Biochemist: The target is a Fido domain-containing protein from Aminipila luticellarii, with this sequence: MNENGAQNLHPILLAAYAHKRLVDIHPFTDGNGRTARLLMNLILINKGYCAVSIPPVLRHEYIEALQIAQSKVKPSVELFNQLIAECELEAQKDYLRMFRIS

The starting binder is a nanobody, numbered sequentially along its chain: QVQLQESGGGLVQAGESLRLSCAASGGTSSIKAMGWFRQAPGKEREFVASIGYFGLYTYAMDFVKGRFTISRDNSKNTLYLQMNSLKPEDTAVYYCAALREFRYSRRESDYDYWGQGTQVTVSS

This is the structural model for those sequences.
């Protein structure tokens, strides 16, 4: 539950934002990406969503989306947010398929 | 101006396969999710399958699930529909459609761009 009444982010967008902010801050010498993905997934799980992983085949798109979000010219989080949203949609579909009866 | 052009339709016998293609041209950077619809004679156009921008999330209606596979290649701006185990009931004009915003929909009215359609005829 969001206890800060000023925050209007959808849970997926909040998780993506936390991931991006940790990568931007770069608080560790190594493991920042891995830590950012863990943080993102903890937020997703806390909000009742499935945990996600970025498929290896989309690694280039993942890095590119983060670079666009960090761009000095025209930064945009849209592509990164949508990558995370698409991962979540597929994870939810697979989860429901696994428990489908008959 | 985005343009969608379907190809690969034709006449086949029941049990055979076809692969439909949809080439996108013009302002293709505005294309996000894509999908396939079909319209049989005398019937309303119906949703068949959709795919997300990254090609990761896909959805297909139960009446084609397991037989049809949707995919896309963004480097070629092309959407595909692999149709296996075709039945006479699959006879229809197949339409490529695209959304300009990041969203996912099975509703015809939500799609922004449409192709002219390609005829698929499955004889028994």
């Amino acid at each position: 539950m969001n206890e800060n009444g000023a925050q209007n982010l959808h849970p997926i967008l909040l998780a993506a934002y936390a991931h991006k902010r940790l990568v931007d801050i770069h608080p560790f010498t190594d493991g920042n990406g891995r830590t950012a993905r863990l943080l993102m997934n903890l937020i997703l799980i806390n909000k009742g969503y499935c945990a996600v992983s970025i498929p290896p085949v989309l690694r280039h798109e993942y890095i590119e989306a983060l670079q666009i979000a960090q761009s000095k010219v025209k930064p945009s989080v849209e592509l990164f947010n949508q990558l995370i949203a698409e991962c979540e949609l597929e994870a939810q579909k697979d989860y429901l398929r696994m428990f489908r009866i008959s | 101006q985005v343009q969608l052009q379907e190809s690969g339709g034709g006449l086949v016998q029941a049990g055979e396969s076809l692969r439909l293609s949809c080439a996108a041209s013009g302002g293709t950077s505005s294309i996000k999710a894509m999908g396939w619809f079909r319209q049989a004679p005398g019937k309303e156009r119906e949703f068949v399958a959709s795919i997300g921008y990254f090609g990761l999330y896909t959805y297909a209606m139960d009446f084609v699930k397991g037989r049809f596979t949707i995919s896309r290649d963004n480097s070629k701006n092309t959407l595909y529909l692999q149709m296996n185990s075709l039945k006479p009931e699959d006879t229809a004009v197949y339409y490529c459609a695209a959304l300009r915003e990041f969203r996912y929909s099975r509703r015809e009215s939500d799609y922004d761009y449409w192709g002219q359609g390609t005829q698929v005829t499955v004889s028994s």

Structural biologist: All the structures and binding outcomes here are computed, and none is measured.

Biochemist: Does the G52P variant improve binding to the target?

Structural biologist: No, it is predicted to be a large regression from the starting design, our template. The binder's Gly52, in CDR2, only grazes the target's Glu86, and with proline the complex has no reliable pose. Glycine takes little room and allows unusual backbone angles, so a rigid ring may crowd or distort the loop.

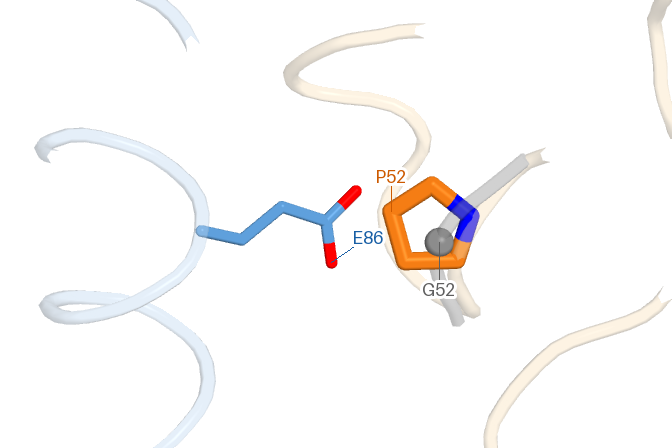
G52P overlaid on the template's pose near the target's Glu86, with the old side chain gray, the new one orange and target residues blue. In every panel, a dashed line is a polar contact in that particular model; some don't hold up in repeat predictions, and the text doesn't count them.

Biochemist: Is binding diminished in the F102T variant?

Structural biologist: Yes, greatly diminished in the prediction. The binder's Phe102, in CDR3, rests against Glu78 and Gln82 on a target helix. Threonine gives no dependable pose. An aromatic ring can cover the nonpolar stems of those polar side chains, and threonine is probably too short to do so.

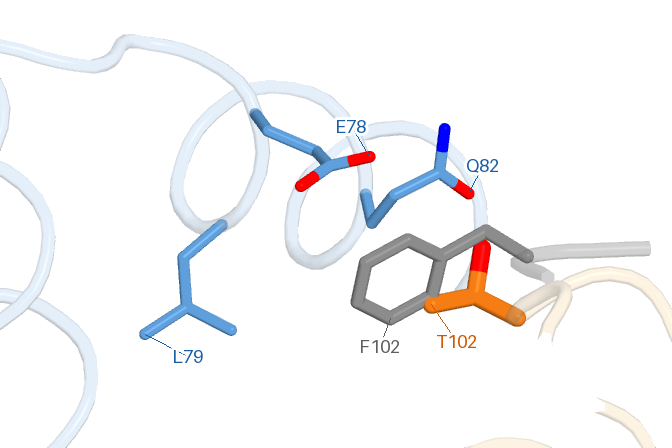
F102T overlaid on the template's pose, with the target's Glu78, Leu79 and Gln82.

Biochemist: Can you tell me whether F54N improves affinity?

Structural biologist: No, predicted affinity drops sharply. Phe54, in the binder's CDR2, lies against the target's Glu61, Leu79, Gln82, Leu83 and Glu86, and its backbone hydrogen-bonds to Glu86. With asparagine, the binder cannot be placed with confidence. A small polar amide is presumably a poor substitute for a ring nestled against leucines.

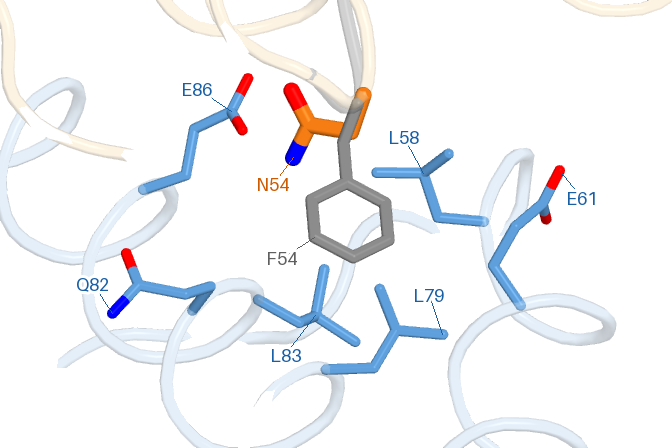
F54N overlaid on the template's pose, with target residues including Leu79, Gln82, Leu83 and Glu86.

Biochemist: I'm worried G52R might wreck binding. Should I be?

Structural biologist: Yes, binding is predicted to worsen severely. The binder's Gly52 sits at the edge of the target's Glu86, so arginine might seem a natural charge partner, yet no convincing pose emerges. Lack of room for the long side chain may outweigh any attraction.

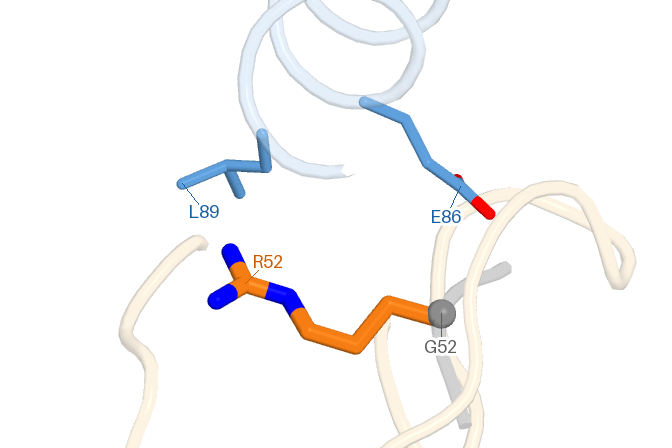
G52R overlaid on the template's pose, with the target's Glu86 and Leu89.

Biochemist: Does G55R make the binder less effective?

Structural biologist: Yes, far less effective, as modelled. The binder's Gly55 belongs to a CDR2 stretch, Tyr53 through Tyr57, whose backbone hydrogen-bonds to the target's Glu86. Arginine leaves the pose uncertain. I infer that the loop needs glycine's flexibility or small size to curl around that glutamate.

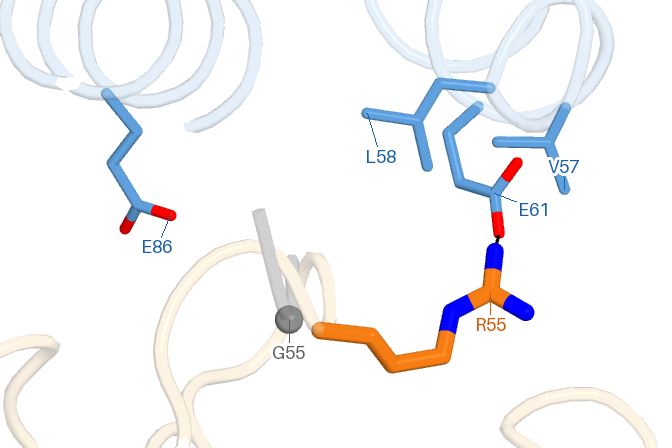
G55R with the target's Val57, Leu58, Glu61 and Glu86.

Biochemist: Rate F54L as positive, negative or null for affinity.

Structural biologist: Negative, most likely, with a large predicted loss. The binder's Phe54 packs against the target's Leu79, Leu83 and their neighbours, whereas leucine yields no trustworthy pose. Since asparagine and leucine both fare badly, the site seems to need the breadth of a flat ring, beyond hydrophobicity alone.

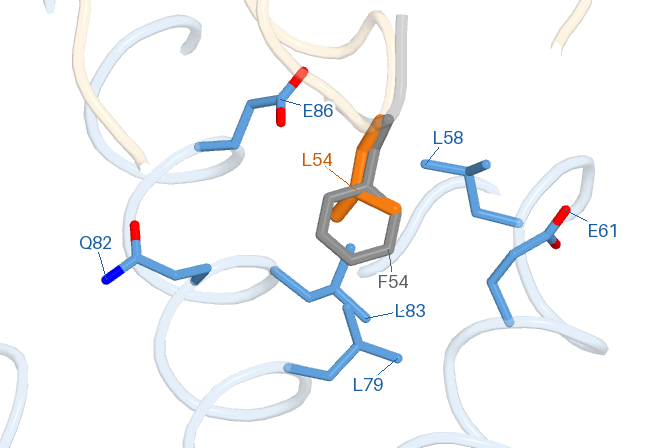
F54L overlaid on the template's pose, with target residues including Leu79, Gln82, Leu83 and Glu86.

Biochemist: Does the G52Y variant represent an improvement?

Structural biologist: No, the prediction shows a major regression. The binder's Gly52 only brushes the target's Glu86, and tyrosine produces no settled complex. Rigid, charged and aromatic replacements all do poorly, which suggests that this position has little space for a side chain.

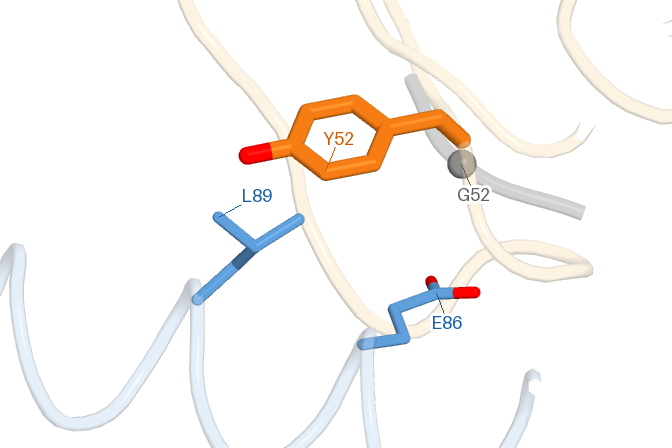
G52Y overlaid on the template's pose, with the target's Glu86 and Leu89.

Biochemist: Is binding diminished in the F102W variant?

Structural biologist: No, it is predicted to be enhanced. Like phenylalanine, the binder's Trp102 packs against the target's Glu78 and Gln82, but it also reaches Leu79 and hydrogen-bonds to Glu78. The indole offers a wider face and an NH donor, which plausibly explains the gain and fits the loss with little threonine. This variant becomes the template.

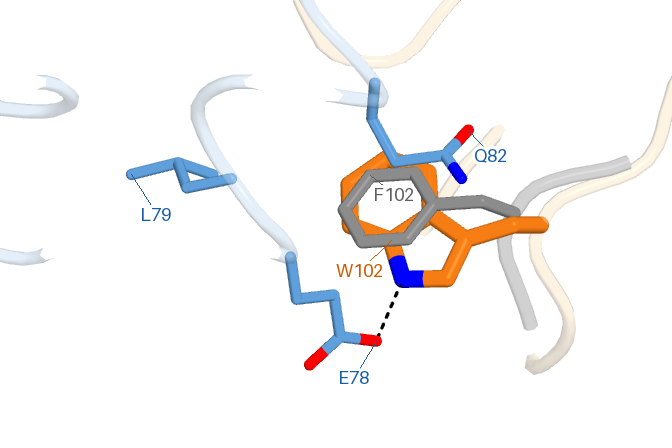
F102W with the target's Glu78, Leu79 and Gln82.

Biochemist: Does G52K improve the affinity of this new template?

Structural biologist: No, computed affinity falls steeply. Where the binder's Gly52 skims the target's Glu86, Lys52 forms a salt bridge with the target's Glu61, but the nanobody sits in a different pose. The original arrangement probably cannot accommodate lysine, and an attractive charge pair need not make up for a rearranged interface.

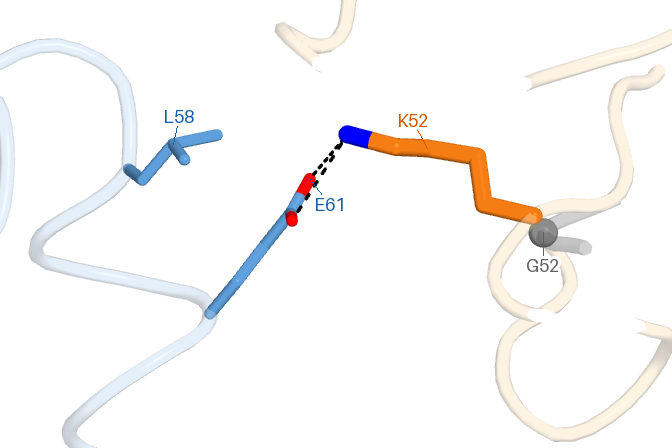
G52K with the earlier binder overlaid on the new pose, beside the target's Leu58 and Glu61.

Biochemist: Should I worry that Y57W might wreck binding?

Structural biologist: Yes, binding is expected to become much worse. The binder's Tyr57, in CDR2, lies against the target's Glu86 and Leu89 and hydrogen-bonds to Glu86 through its backbone. Tryptophan gives no reliable pose. Its bulkier ring may fit badly against the helix and displace that backbone, so enlarging an aromatic residue is no general recipe.

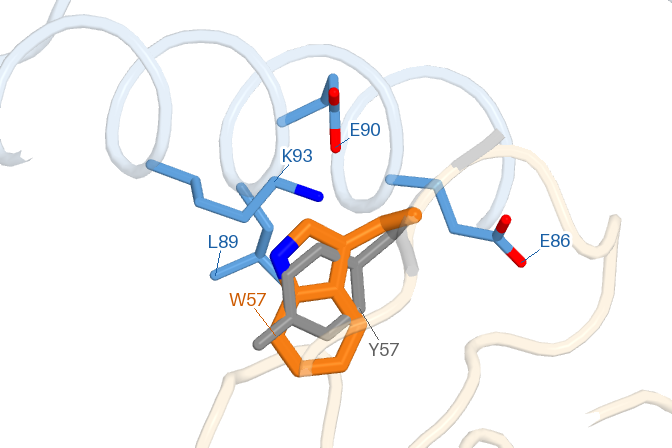
Y57W with the target's Glu86, Leu89, Glu90 and Lys93.

Biochemist: With Trp102 now in the template, does G52R make the binder less effective?

Structural biologist: Yes, again far less effective in the prediction. The binder's Gly52 has only glancing contact with the target's Glu86, and arginine once more leaves the placement unresolved. The added CDR3 contacts apparently cannot compensate for the likely crowding in CDR2.

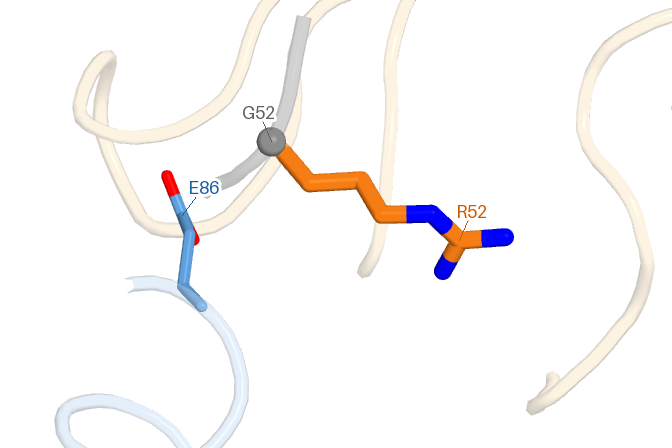
G52R overlaid on the pose of the Trp102 template, with the target's Glu86.

Biochemist: Is Y53R positive, negative or null for affinity?

Structural biologist: Most likely negative, and by a wide predicted margin. The binder's Tyr53, in CDR2, leans on the target's Leu79 and makes a backbone hydrogen bond to Glu86. With arginine there is no credible pose. A flexible, charged side chain may suit the leucine poorly, or may support the loop less well than a ring.

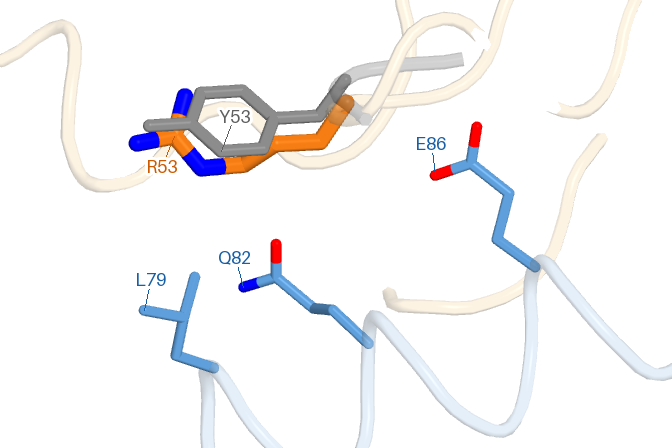
Y53R with the target's Leu79, Gln82 and Glu86.

Biochemist: Does the Y59L variant improve binding?

Structural biologist: No, predicted binding is about the same. Position 59 lies in the binder's CDR2, but neither tyrosine nor leucine makes a persistent contact with the target, which probably explains the tolerance. The template keeps Tyr59.

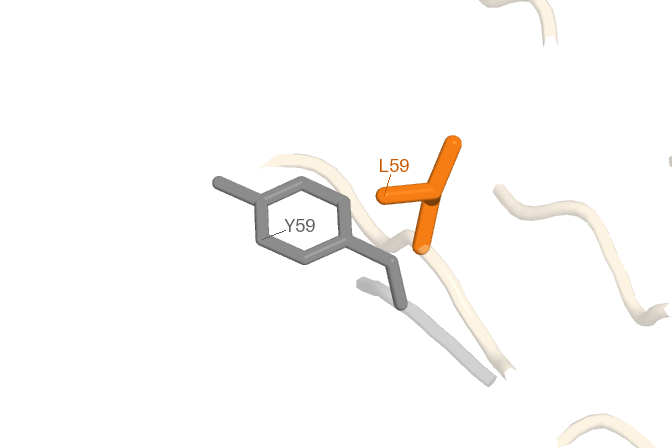
Y59L, with no target residue close enough to be drawn.

Biochemist: Is binding diminished in the G55F variant?

Structural biologist: Yes, heavily diminished, by the prediction. The binder's Gly55 contributes a backbone hydrogen bond to the target's Glu86, and phenylalanine leaves no well-defined pose. It is uncharged yet fares like arginine, pointing to bulk or backbone geometry as the likely problem.

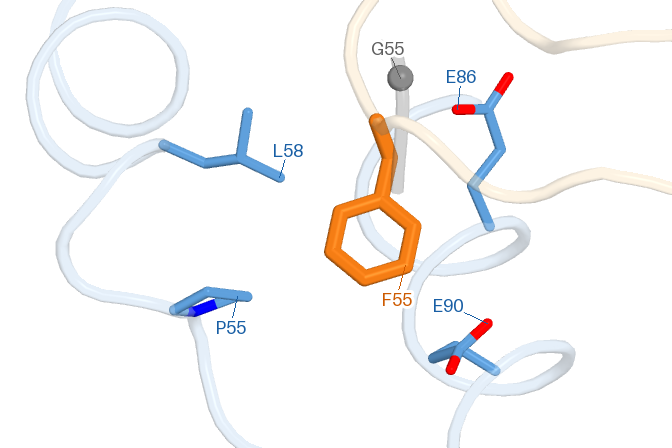
G55F with the target's Pro55, Leu58, Glu86 and Glu90.

Biochemist: Tell me whether G55Y improves affinity.

Structural biologist: No, modelled affinity drops a long way. Tyrosine adds a hydroxyl that could in principle bond to the target, but no dependable pose replaces the one in which the binder's Gly55 backbone meets the target's Glu86. All the replacements here are large, so we cannot tell whether a small side chain would fit.

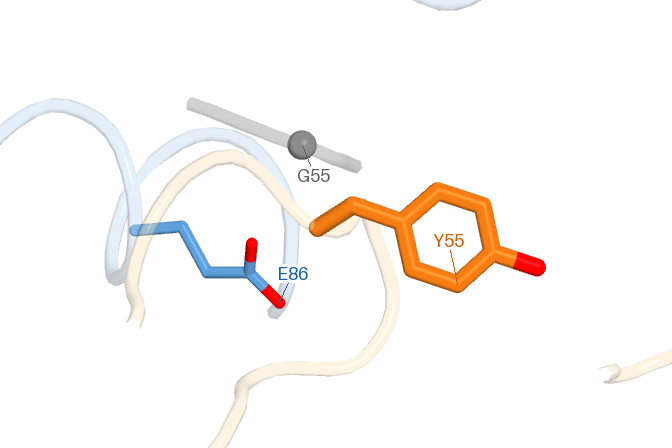
G55Y with the target's Glu86.

Biochemist: I'm worried L56I might wreck binding. Should I be?

Structural biologist: No, it is predicted to enhance it. The binder's Leu56, in CDR2, sits between the target's loop residues Pro55 and Leu58 and its helix residues Glu86, Cys87 and Glu90. Isoleucine keeps those contacts and the backbone hydrogen bond to Glu86, while the binder's Phe54 loses touch with the target's Glu61. The contacts don't explain the gain, though branching nearer the backbone might improve the fit or steady the loop. This variant becomes the template.

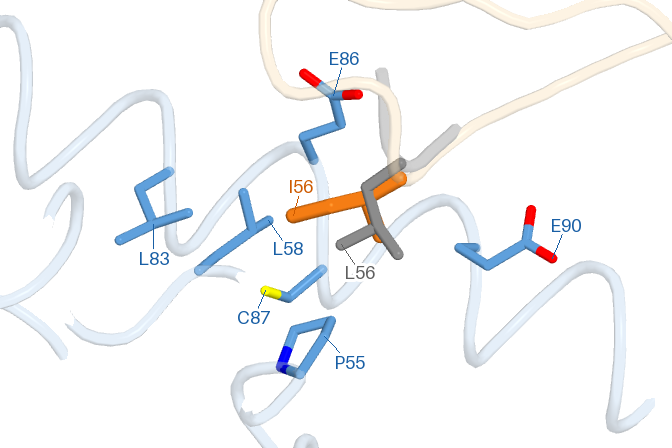
L56I with the target's Pro55, Leu58, Leu83, Glu86, Cys87 and Glu90.

Biochemist: Does Y104L make the binder less effective?

Structural biologist: Yes, less effective in the prediction. The binder's Tyr104, in CDR3, packs against the target's Leu89, whereas leucine finds no lasting contact. The binder's Gly55 and Tyr57 also lose their backbone hydrogen bonds to Glu86, and its Ile56 parts from the target's Pro55, although Phe54 regains the target's Glu61. The tyrosine may therefore brace the binder so that CDR2 stays seated. The template keeps Tyr104.

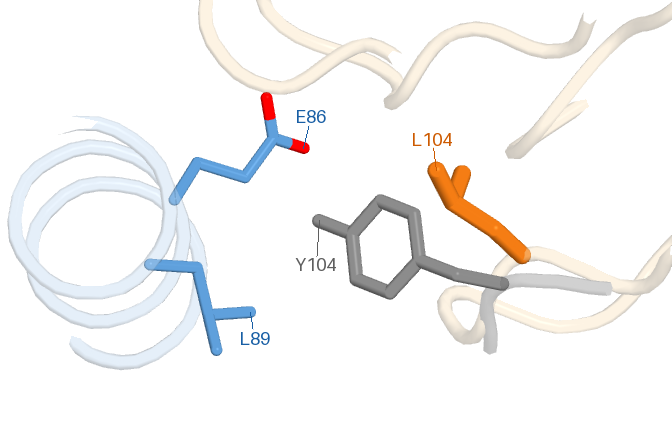
Y104L with the target's Glu86 and Leu89.

Biochemist: Which design is best overall?

Structural biologist: It is L56I+F102W, which is predicted to bind better than the starting design, though its modelled interface is only moderately confident. Its sequence is: QVQLQESGGGLVQAGESLRLSCAASGGTSSIKAMGWFRQAPGKEREFVASIGYFGIYTYAMDFVKGRFTISRDNSKNTLYLQMNSLKPEDTAVYYCAALREWRYSRRESDYDYWGQGTQVTVSS

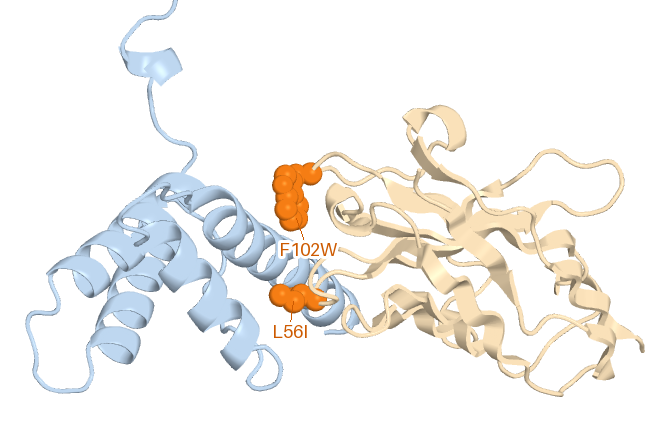
The whole final complex, with the target pale blue, the binder pale orange and the substituted side chains of L56I+F102W as orange spheres.

Biochemist: What does this target want from a binder?

Structural biologist: The predictions favor a CDR2 loop that wraps the target's Glu86 in backbone hydrogen bonds from binder residues 53 through 57, with hydrophobic side chains on either side. The binder's Phe54 supplies a broad ring against the target's Leu79, Gln82 and Leu83. At binder position 56, isoleucine is preferred to leucine beside the target's Pro55, Leu58 and Cys87. The binder's Tyr57 covers the target's Leu89 and Glu90, and its Thr58 hydrogen-bonds to the target's Lys93, though no variant tests that threonine.

In CDR3, the predictions favor large aromatic residues: Trp102 to pack along the target's Glu78, Leu79 and Gln82 and hydrogen-bond to Glu78, and Tyr104 to rest on the target's Leu89.

They also favor keeping the binder's Gly52, Gly55 and Tyr53, while position 59 tolerates leucine. They argue against replacing those glycines with bulky or rigid residues, shrinking the rings at binder positions 54, 102 and 104, or enlarging Tyr57 to tryptophan. Although the target's surface here is rich in glutamate, every added positive charge is predicted to weaken binding, so shape and backbone fit appear to come first.